# Reading a nanobody interface, one design at a time

The target is a DUF4431 domain-containing protein from Morganella morganii, possibly a single domain of it, and the binder is a nanobody. All structures and outcomes here come from a model's predictions, so real binding may differ.

Target sequence: MTLTGTLKRVVFPGPPNYESVEEGDEPEPYWVLFTKAPLTCIKDSPDWGSNDQFQLIVRGDFYSKNQHYLNQQVSVTGEMFYAETGHHHTPVLIDVTAIKGVKVISPSDNH

Starting nanobody: DVQLVESGGGLVQPGGSLRLSCAASESISPNVLMAWYRQGPGEQRELVAVILILDSTLYADSVKGRFTISRDNAKNMVYLLMSNLRPEDTAVYYCNRINKGPWGQGTQVTVSS

Predicted complex (target, then binder):
Amino acid sequence: MTLTGTLKRVVFPGPPNYESVEEGDEPEPYWVLFTKAPLTCIKDSPDWGSNDQFQLIVRGDFYSKNQHYLNQQVSVTGEMFYAETGHHHTPVLIDVTAIKGVKVISPSDNH
Amino acid sequence: DVQLVESGGGLVQPGGSLRLSCAASESISPNVLMAWYRQGPGEQRELVAVILILDSTLYADSVKGRFTISRDNAKNMVYLLMSNLRPEDTAVYYCNRINKGPWGQGTQVTVSS
Repeated sequence: MTLTGTLKRVVFPGPPNYESVEEGDEPEPYWVLFTKAPLTCIKDSPDWGSNDQFQLIVRGDFYSKNQHYLNQQVSVTGEMFYAETGHHHTPVLIDVTAIKGVKVISPSDNH
Repeated sequence: DVQLVESGGGLVQPGGSLRLSCAASESISPNVLMAWYRQGPGEQRELVAVILILDSTLYADSVKGRFTISRDNAKNMVYLLMSNLRPEDTAVYYCNRINKGPWGQGTQVTVSS
């Protein structure tokens, strides 16, 4: 599944209460894809088909390699799944396999 | 540990309006997803509305255009404004963080003539 949107870093409250970093909960920074249009292609879940926010599940050095995509329009490819744990902070997440930039119209002179 | 208390339910005629309130005992981050659920007689609890990051909203198809979720983080409140109510909206309404237990007692909404 490929999603297009703006990629942002969001700090969520984590353990023990998942309520507020200011009140002492652990900060959990994750990257979230914000889509302009709600996604309607998630099978067997009409309640989540209009979701426009997807927490990324990533591996290895993904964050360090891809910092330049923050606050940019990107295309993210991966497998979508529903939130299962307290560390899943959006209703639907994407387990990322690929990311690429979405090109702005190039300044073209002769090309 | 945050406590969530629902209120504002009652008996209302079809076409009427109600505003439900969800009071949190302490501050909840605006990055936490909050939701209203409902459970009718003999039915499973169903998601009704979600307020997401940056106050984006998501509604069940059955209530879209009639219900509005909102929150006031300064007051630790989440609201559900229900308009044009129908008998099918009769249920106990619960607020919660997404995928978190335990559930509160809820607030009963009854729509009948």

Residues are numbered sequentially along each chain, not by an antibody scheme. In the starting design, CDR1 lies against the target's Val10, Phe12 and Pro13. CDR2 covers target residues Phe12, Phe34, Gln53 and Pro91, while CDR3 reaches the target's Asn17–Glu19 loop and Trp48. This design is the first running best.

## CDR2 and the target's strands

How do the CDR2 mutations I53D, L54W and L58T fare together? The calculation strongly disfavors them, and finds no reliable pose. Binder Ile53 had packed against the target's Phe12, Phe34 and Gln53, Leu54 had grazed Phe34, and Leu58 had rested on Ser50 and Asn51. A charged aspartate beside aromatic rings is a plausible cost, but no mutation is isolated.

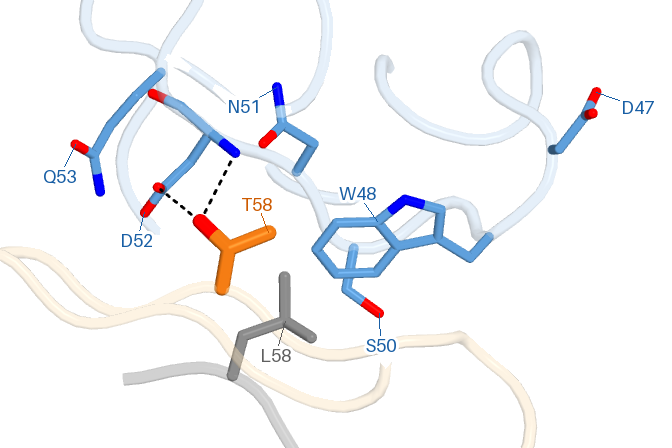
L58T near target Ser50 and Asn51, with the old side chain gray, the new one orange and target residues blue. Only one of the repeated predictions is pictured each time, with dashes for its possible hydrogen bonds; only those that persist from model to model count as bonds in the text.

What does I53L do alone? It is favored by the calculation and becomes the running best. Leucine keeps isoleucine's packing and its backbone hydrogen bond to target Gln53, and also reaches target Val10. Branching farther from the backbone probably fits this hydrophobic patch better. Next door, binder Leu54 settles onto target Phe34.

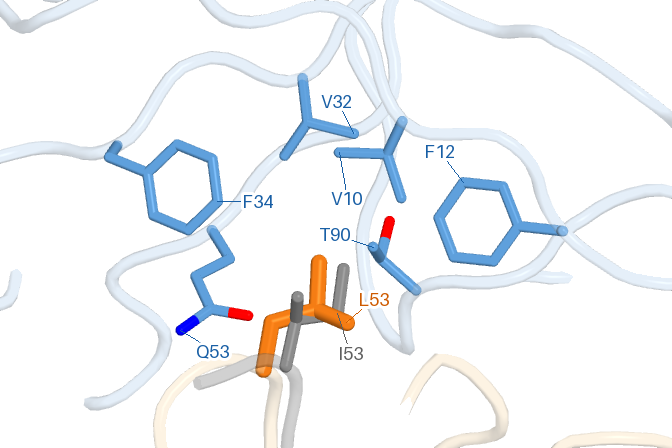
I53L among target Val10, Phe12, Phe34 and Gln53.

What happens with N31R in CDR1 plus L53F and T57I in CDR2? This design is heavily disfavored, with no dependable pose. Binder Asn31 had packed on target Val10 and hydrogen-bonded to Val11's backbone, Leu53 had filled the adjoining patch, and Thr57 had no steady contact. Two larger side chains may crowd that area, though the blame cannot be divided.

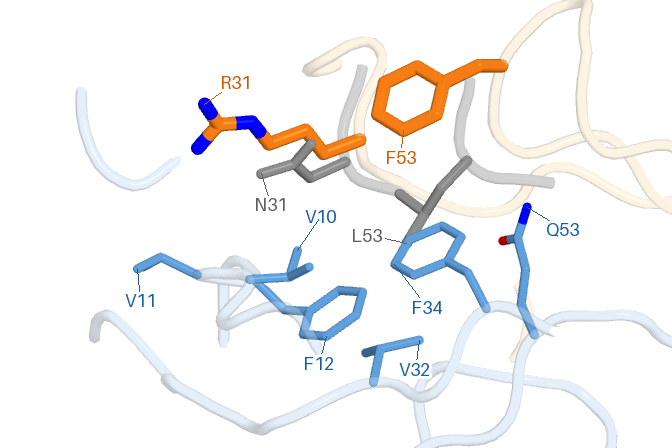
L53F and N31R laid onto the earlier design's pose, near target Val10, Val11, Phe12 and Phe34.

## The CDR loops across the target's face

How does S29G in CDR1 compare? The calculation favors it, and it is carried forward. Glycine gives up serine's packing on target Pro13 but keeps the backbone-to-backbone hydrogen bond with target Glu19, while binder Asn31 picks up target Phe12. Glycine's flexibility may let the loop sit more comfortably.

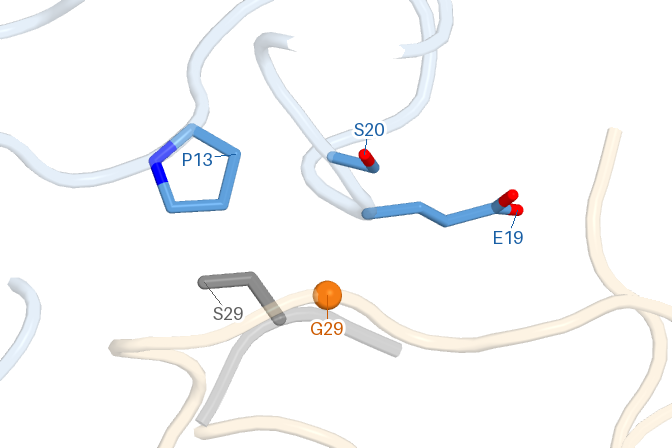
S29G beside target Pro13, Glu19 and Ser20.

What about L33S in CDR1 with R97K and K100I in CDR3? Together they are strongly disfavored. Serine loses leucine's packing on target Thr90. Binder Lys97 forms a salt bridge with target Glu19 but lacks arginine's hydrogen bond to Asn17's backbone. Ile100 still packs on target Tyr18 and Gly86, without lysine's hydrogen bonds to the Gly86 and His88 backbones. The salt bridge apparently cannot offset these losses.

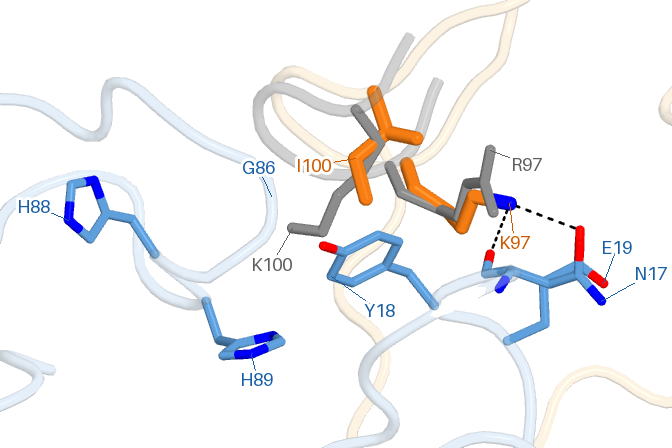
R97K and K100I near target Asn17, Tyr18, Glu19, Gly86 and His88.

Where does I28F in CDR1, combined with L52V and L58M in CDR2, lead? The design is sharply disfavored and adopts a different pose. Binder position 28 moves from brushing target Glu19 to a backbone hydrogen bond with Gly86. The shorter Val52 keeps target Pro91 but loses Gln53, and Met58 trades target Ser50, Asn51 and Pro91 for Asp47, retaining Trp48. With the whole binder displaced, individual effects are unclear.

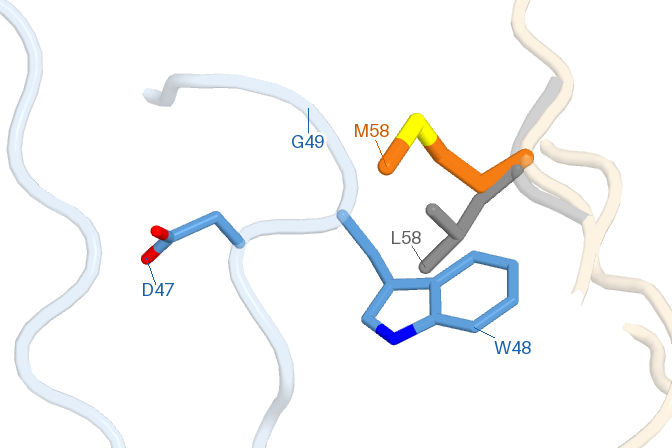
L58M near target Asp47, Trp48 and Gly49, with the old binder laid onto the new pose.

What is the effect of L53V in CDR2? It is strongly disfavored, leaving no trustworthy pose. Leucine had spanned target Val10, Phe12, Phe34 and Gln53. Valine is also hydrophobic but is shorter than leucine or isoleucine, so reach seems essential here.

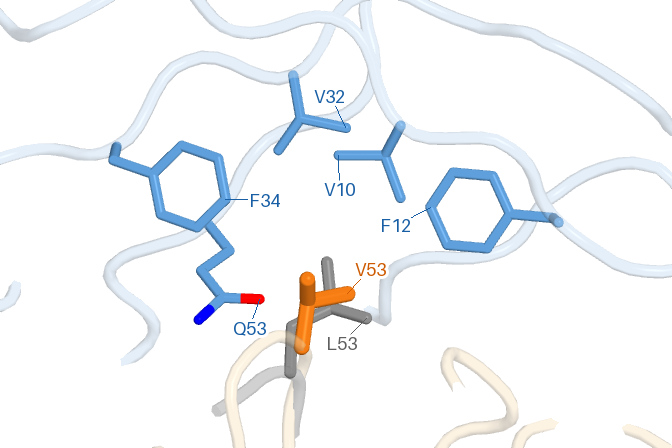
L53V facing target Val10, Phe12, Phe34 and Gln53.

How do P30E in CDR1, Y59H in CDR2 and I98F in CDR3 perform? The calculation favors the trio, which becomes the running best. Binder Phe98 extends isoleucine's packing on target His89 and Pro91 to Ala83 and Thr90. Glu30 only skims target Pro13, as proline did, and His59 loses tyrosine's faint contacts. Framework Lys64 gains a hydrogen bond to target Ser50. The broad aromatic ring is a tempting explanation, but this design does not isolate it.

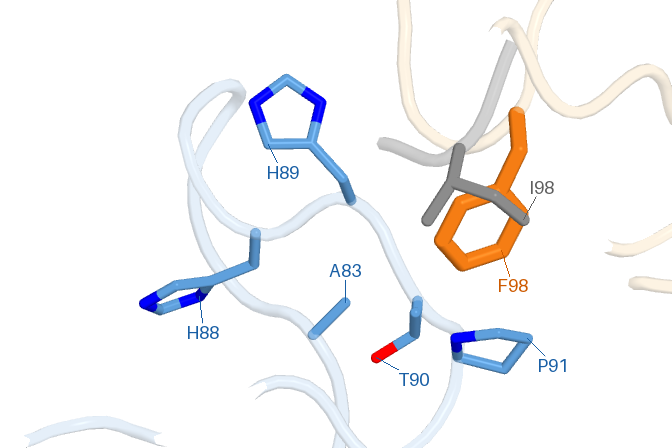
I98F against target Ala83, His89, Thr90 and Pro91.

What follows from N99I in CDR3? This mutation is disfavored by the calculation. Isoleucine packs on target Gly86 but cannot replace asparagine's hydrogen bond to the Thr85 backbone. Binder Arg97 and Lys100 also lose their hydrogen bonds to target backbone, suggesting that a polar residue here helps position the loop.

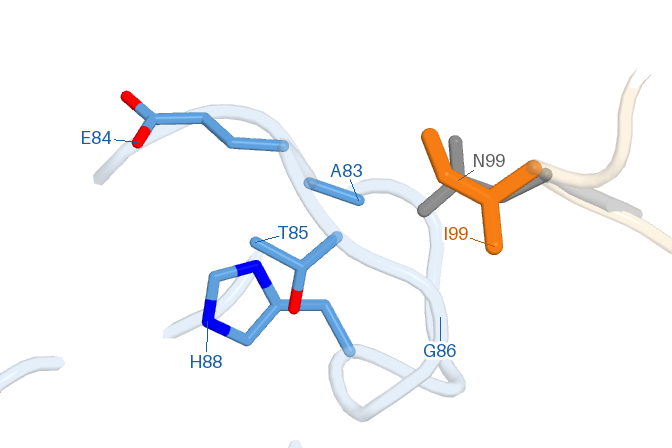
N99I beside target Glu84, Thr85 and Gly86.

How is V50F in CDR2 judged? It is heavily disfavored. Valine scarcely met target Pro91, whereas phenylalanine packs on Pro91 and Trp48. Neighboring binder residues also gain Trp48, but Leu58 loses target Pro91 and Lys64 loses its bond to Ser50. The bulk may shift this edge of the interface, so extra contacts need not help.

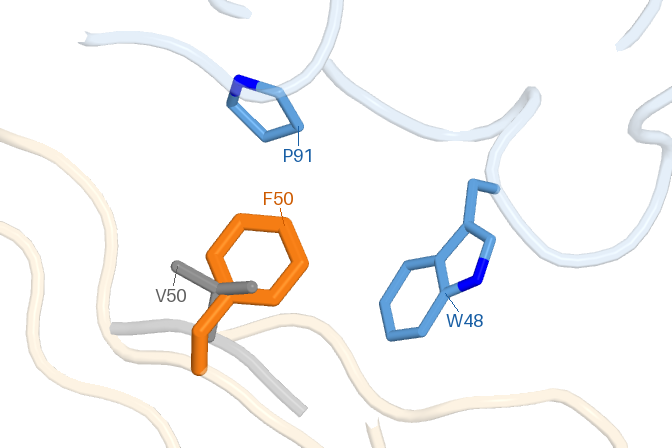
V50F near target Trp48 and Pro91.

What does G29P do to CDR1? The calculation disfavors it. Proline has no backbone NH and restricts the loop's shape, either of which could explain the lost hydrogen bond with target Glu19. Binder Asn31 also comes away from target Val10 and Phe12.

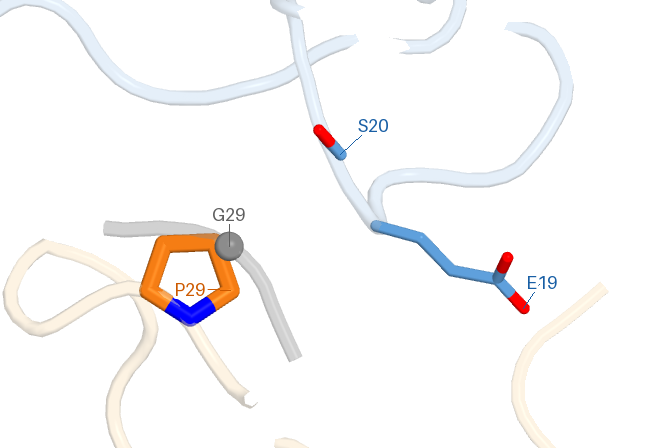
G29P next to target Glu19 and Ser20.

How does T57D in CDR2 turn out? The calculation is essentially indifferent, and the running best stands. Neither side chain touches the target steadily, which may be why a charge is tolerated. Nearby binder residues gain target Trp48 and Lys64 loses Ser50, with little net effect.

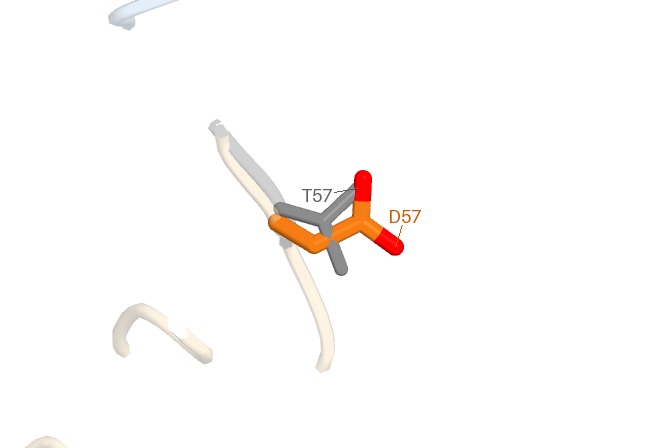
T57D, with no target residue close enough to be drawn.

What comes of F98P in CDR3? It is strongly disfavored. Phenylalanine's packing on target Ala83, His89, Thr90 and Pro91 vanishes, along with binder Asn99's hydrogen bond to Thr85. Proline probably both empties the site and distorts the loop.

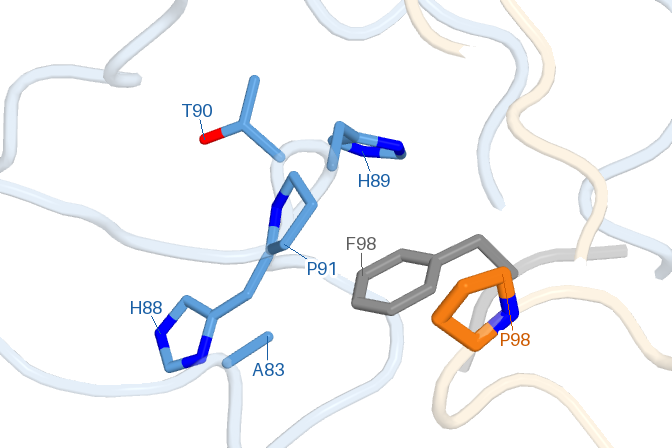
F98P near target Ala83, His89, Thr90 and Pro91.

## CDR1 and CDR2 around Pro13, Phe34 and Asp52 of the target

What is the outcome of L54Y in CDR2? It is neither favored nor disfavored, so leucine stays. Tyrosine packs on target Phe34 as leucine did, suggesting room for a ring but no reward for one.

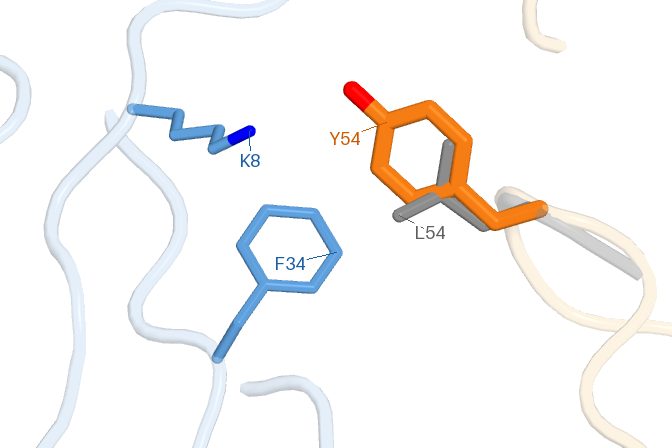
L54Y near target Lys8 and Phe34.

How does V32K in CDR1 fare? The calculation strongly disfavors it. Lysine keeps valine's packing on target Pro13 and Glu19 and adds a hydrogen bond to Glu19's backbone, but forms no salt bridge. Binder Gly29 loses its own bond to that residue, and binder Glu26 ends up near the like-charged target Glu19 and Glu23. The long side chain seems to disturb the loop's seating.

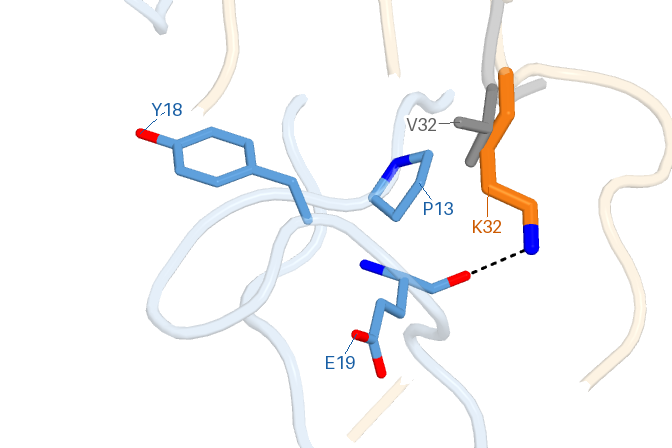
V32K beside target Pro13, Tyr18 and Glu19.

What about S56L in CDR2? It is disfavored. Serine's hydroxyl had hydrogen-bonded to target Asp52, whereas leucine only brushes Ser50, Asp52 and Gln53. This polar spot appears to suit a hydrogen-bond donor better than a hydrocarbon.

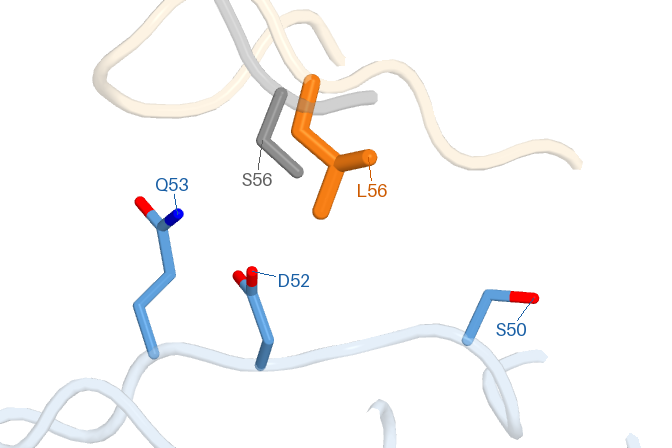
S56L near target Ser50, Asp52 and Gln53.

What does L53F in CDR2 do alone? The calculation disfavors it, though less severely than the earlier combination containing it. Phenylalanine keeps target Val10, Phe12, Phe34 and Gln53 but loses the contact leucine now makes with the target's Val32. The flat ring probably fits the patch less closely.

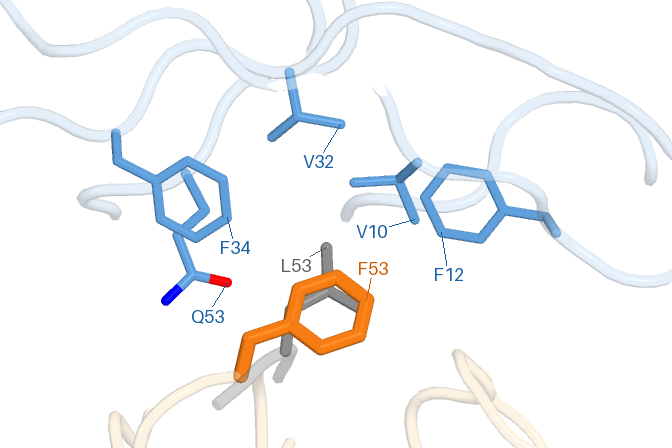
L53F among target Val10, Phe12, Val32, Phe34 and Gln53.

## What this target wants

The best design overall carries S29G, P30E, I53L, Y59H and I98F. The calculation favors it strongly over the start and predicts its interface with confidence.

Final nanobody: DVQLVESGGGLVQPGGSLRLSCAASESIGENVLMAWYRQGPGEQRELVAVILLLDSTLHADSVKGRFTISRDNAKNMVYLLMSNLRPEDTAVYYCNRFNKGPWGQGTQVTVSS

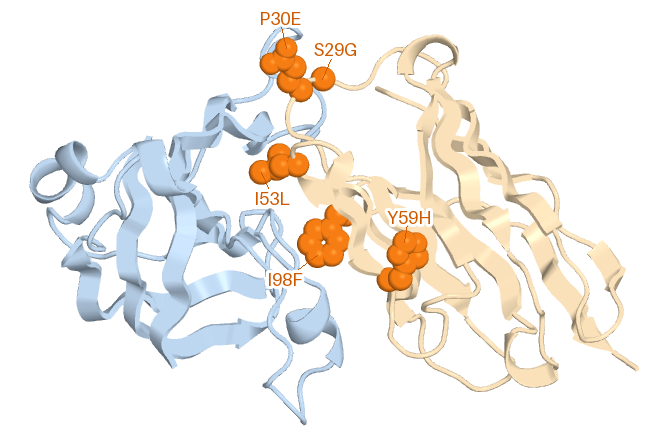
The final complex, with the target pale blue, the binder pale orange and side chains that differ from the start as orange spheres.

The predictions favor two hydrophobic anchors. Binder position 53 does best with leucine against the target's Val10, Phe12, Val32 and Phe34: isoleucine and phenylalanine do less well, and valine far worse. Binder Phe98 covers the target's Ala83 and His89–Pro91, although its gain came alongside other mutations.

Around these anchors, the predictions favor flexible Gly29 and compact Val32 on the binder beside target Glu19, Ser56 bonding to target Asp52, and Asn99 bonding to the target's backbone. Binder Asn31, Arg97 and Lys100 also bond to that backbone, but were changed only in combinations. Binder position 54 tolerates tyrosine, and 57 tolerates aspartate.

The predictions argue against proline at binder positions 29 and 98, lysine at 32, a bulky ring at 50, and hydrophobic replacements for the hydrogen-bonding side chains at 56 and 99.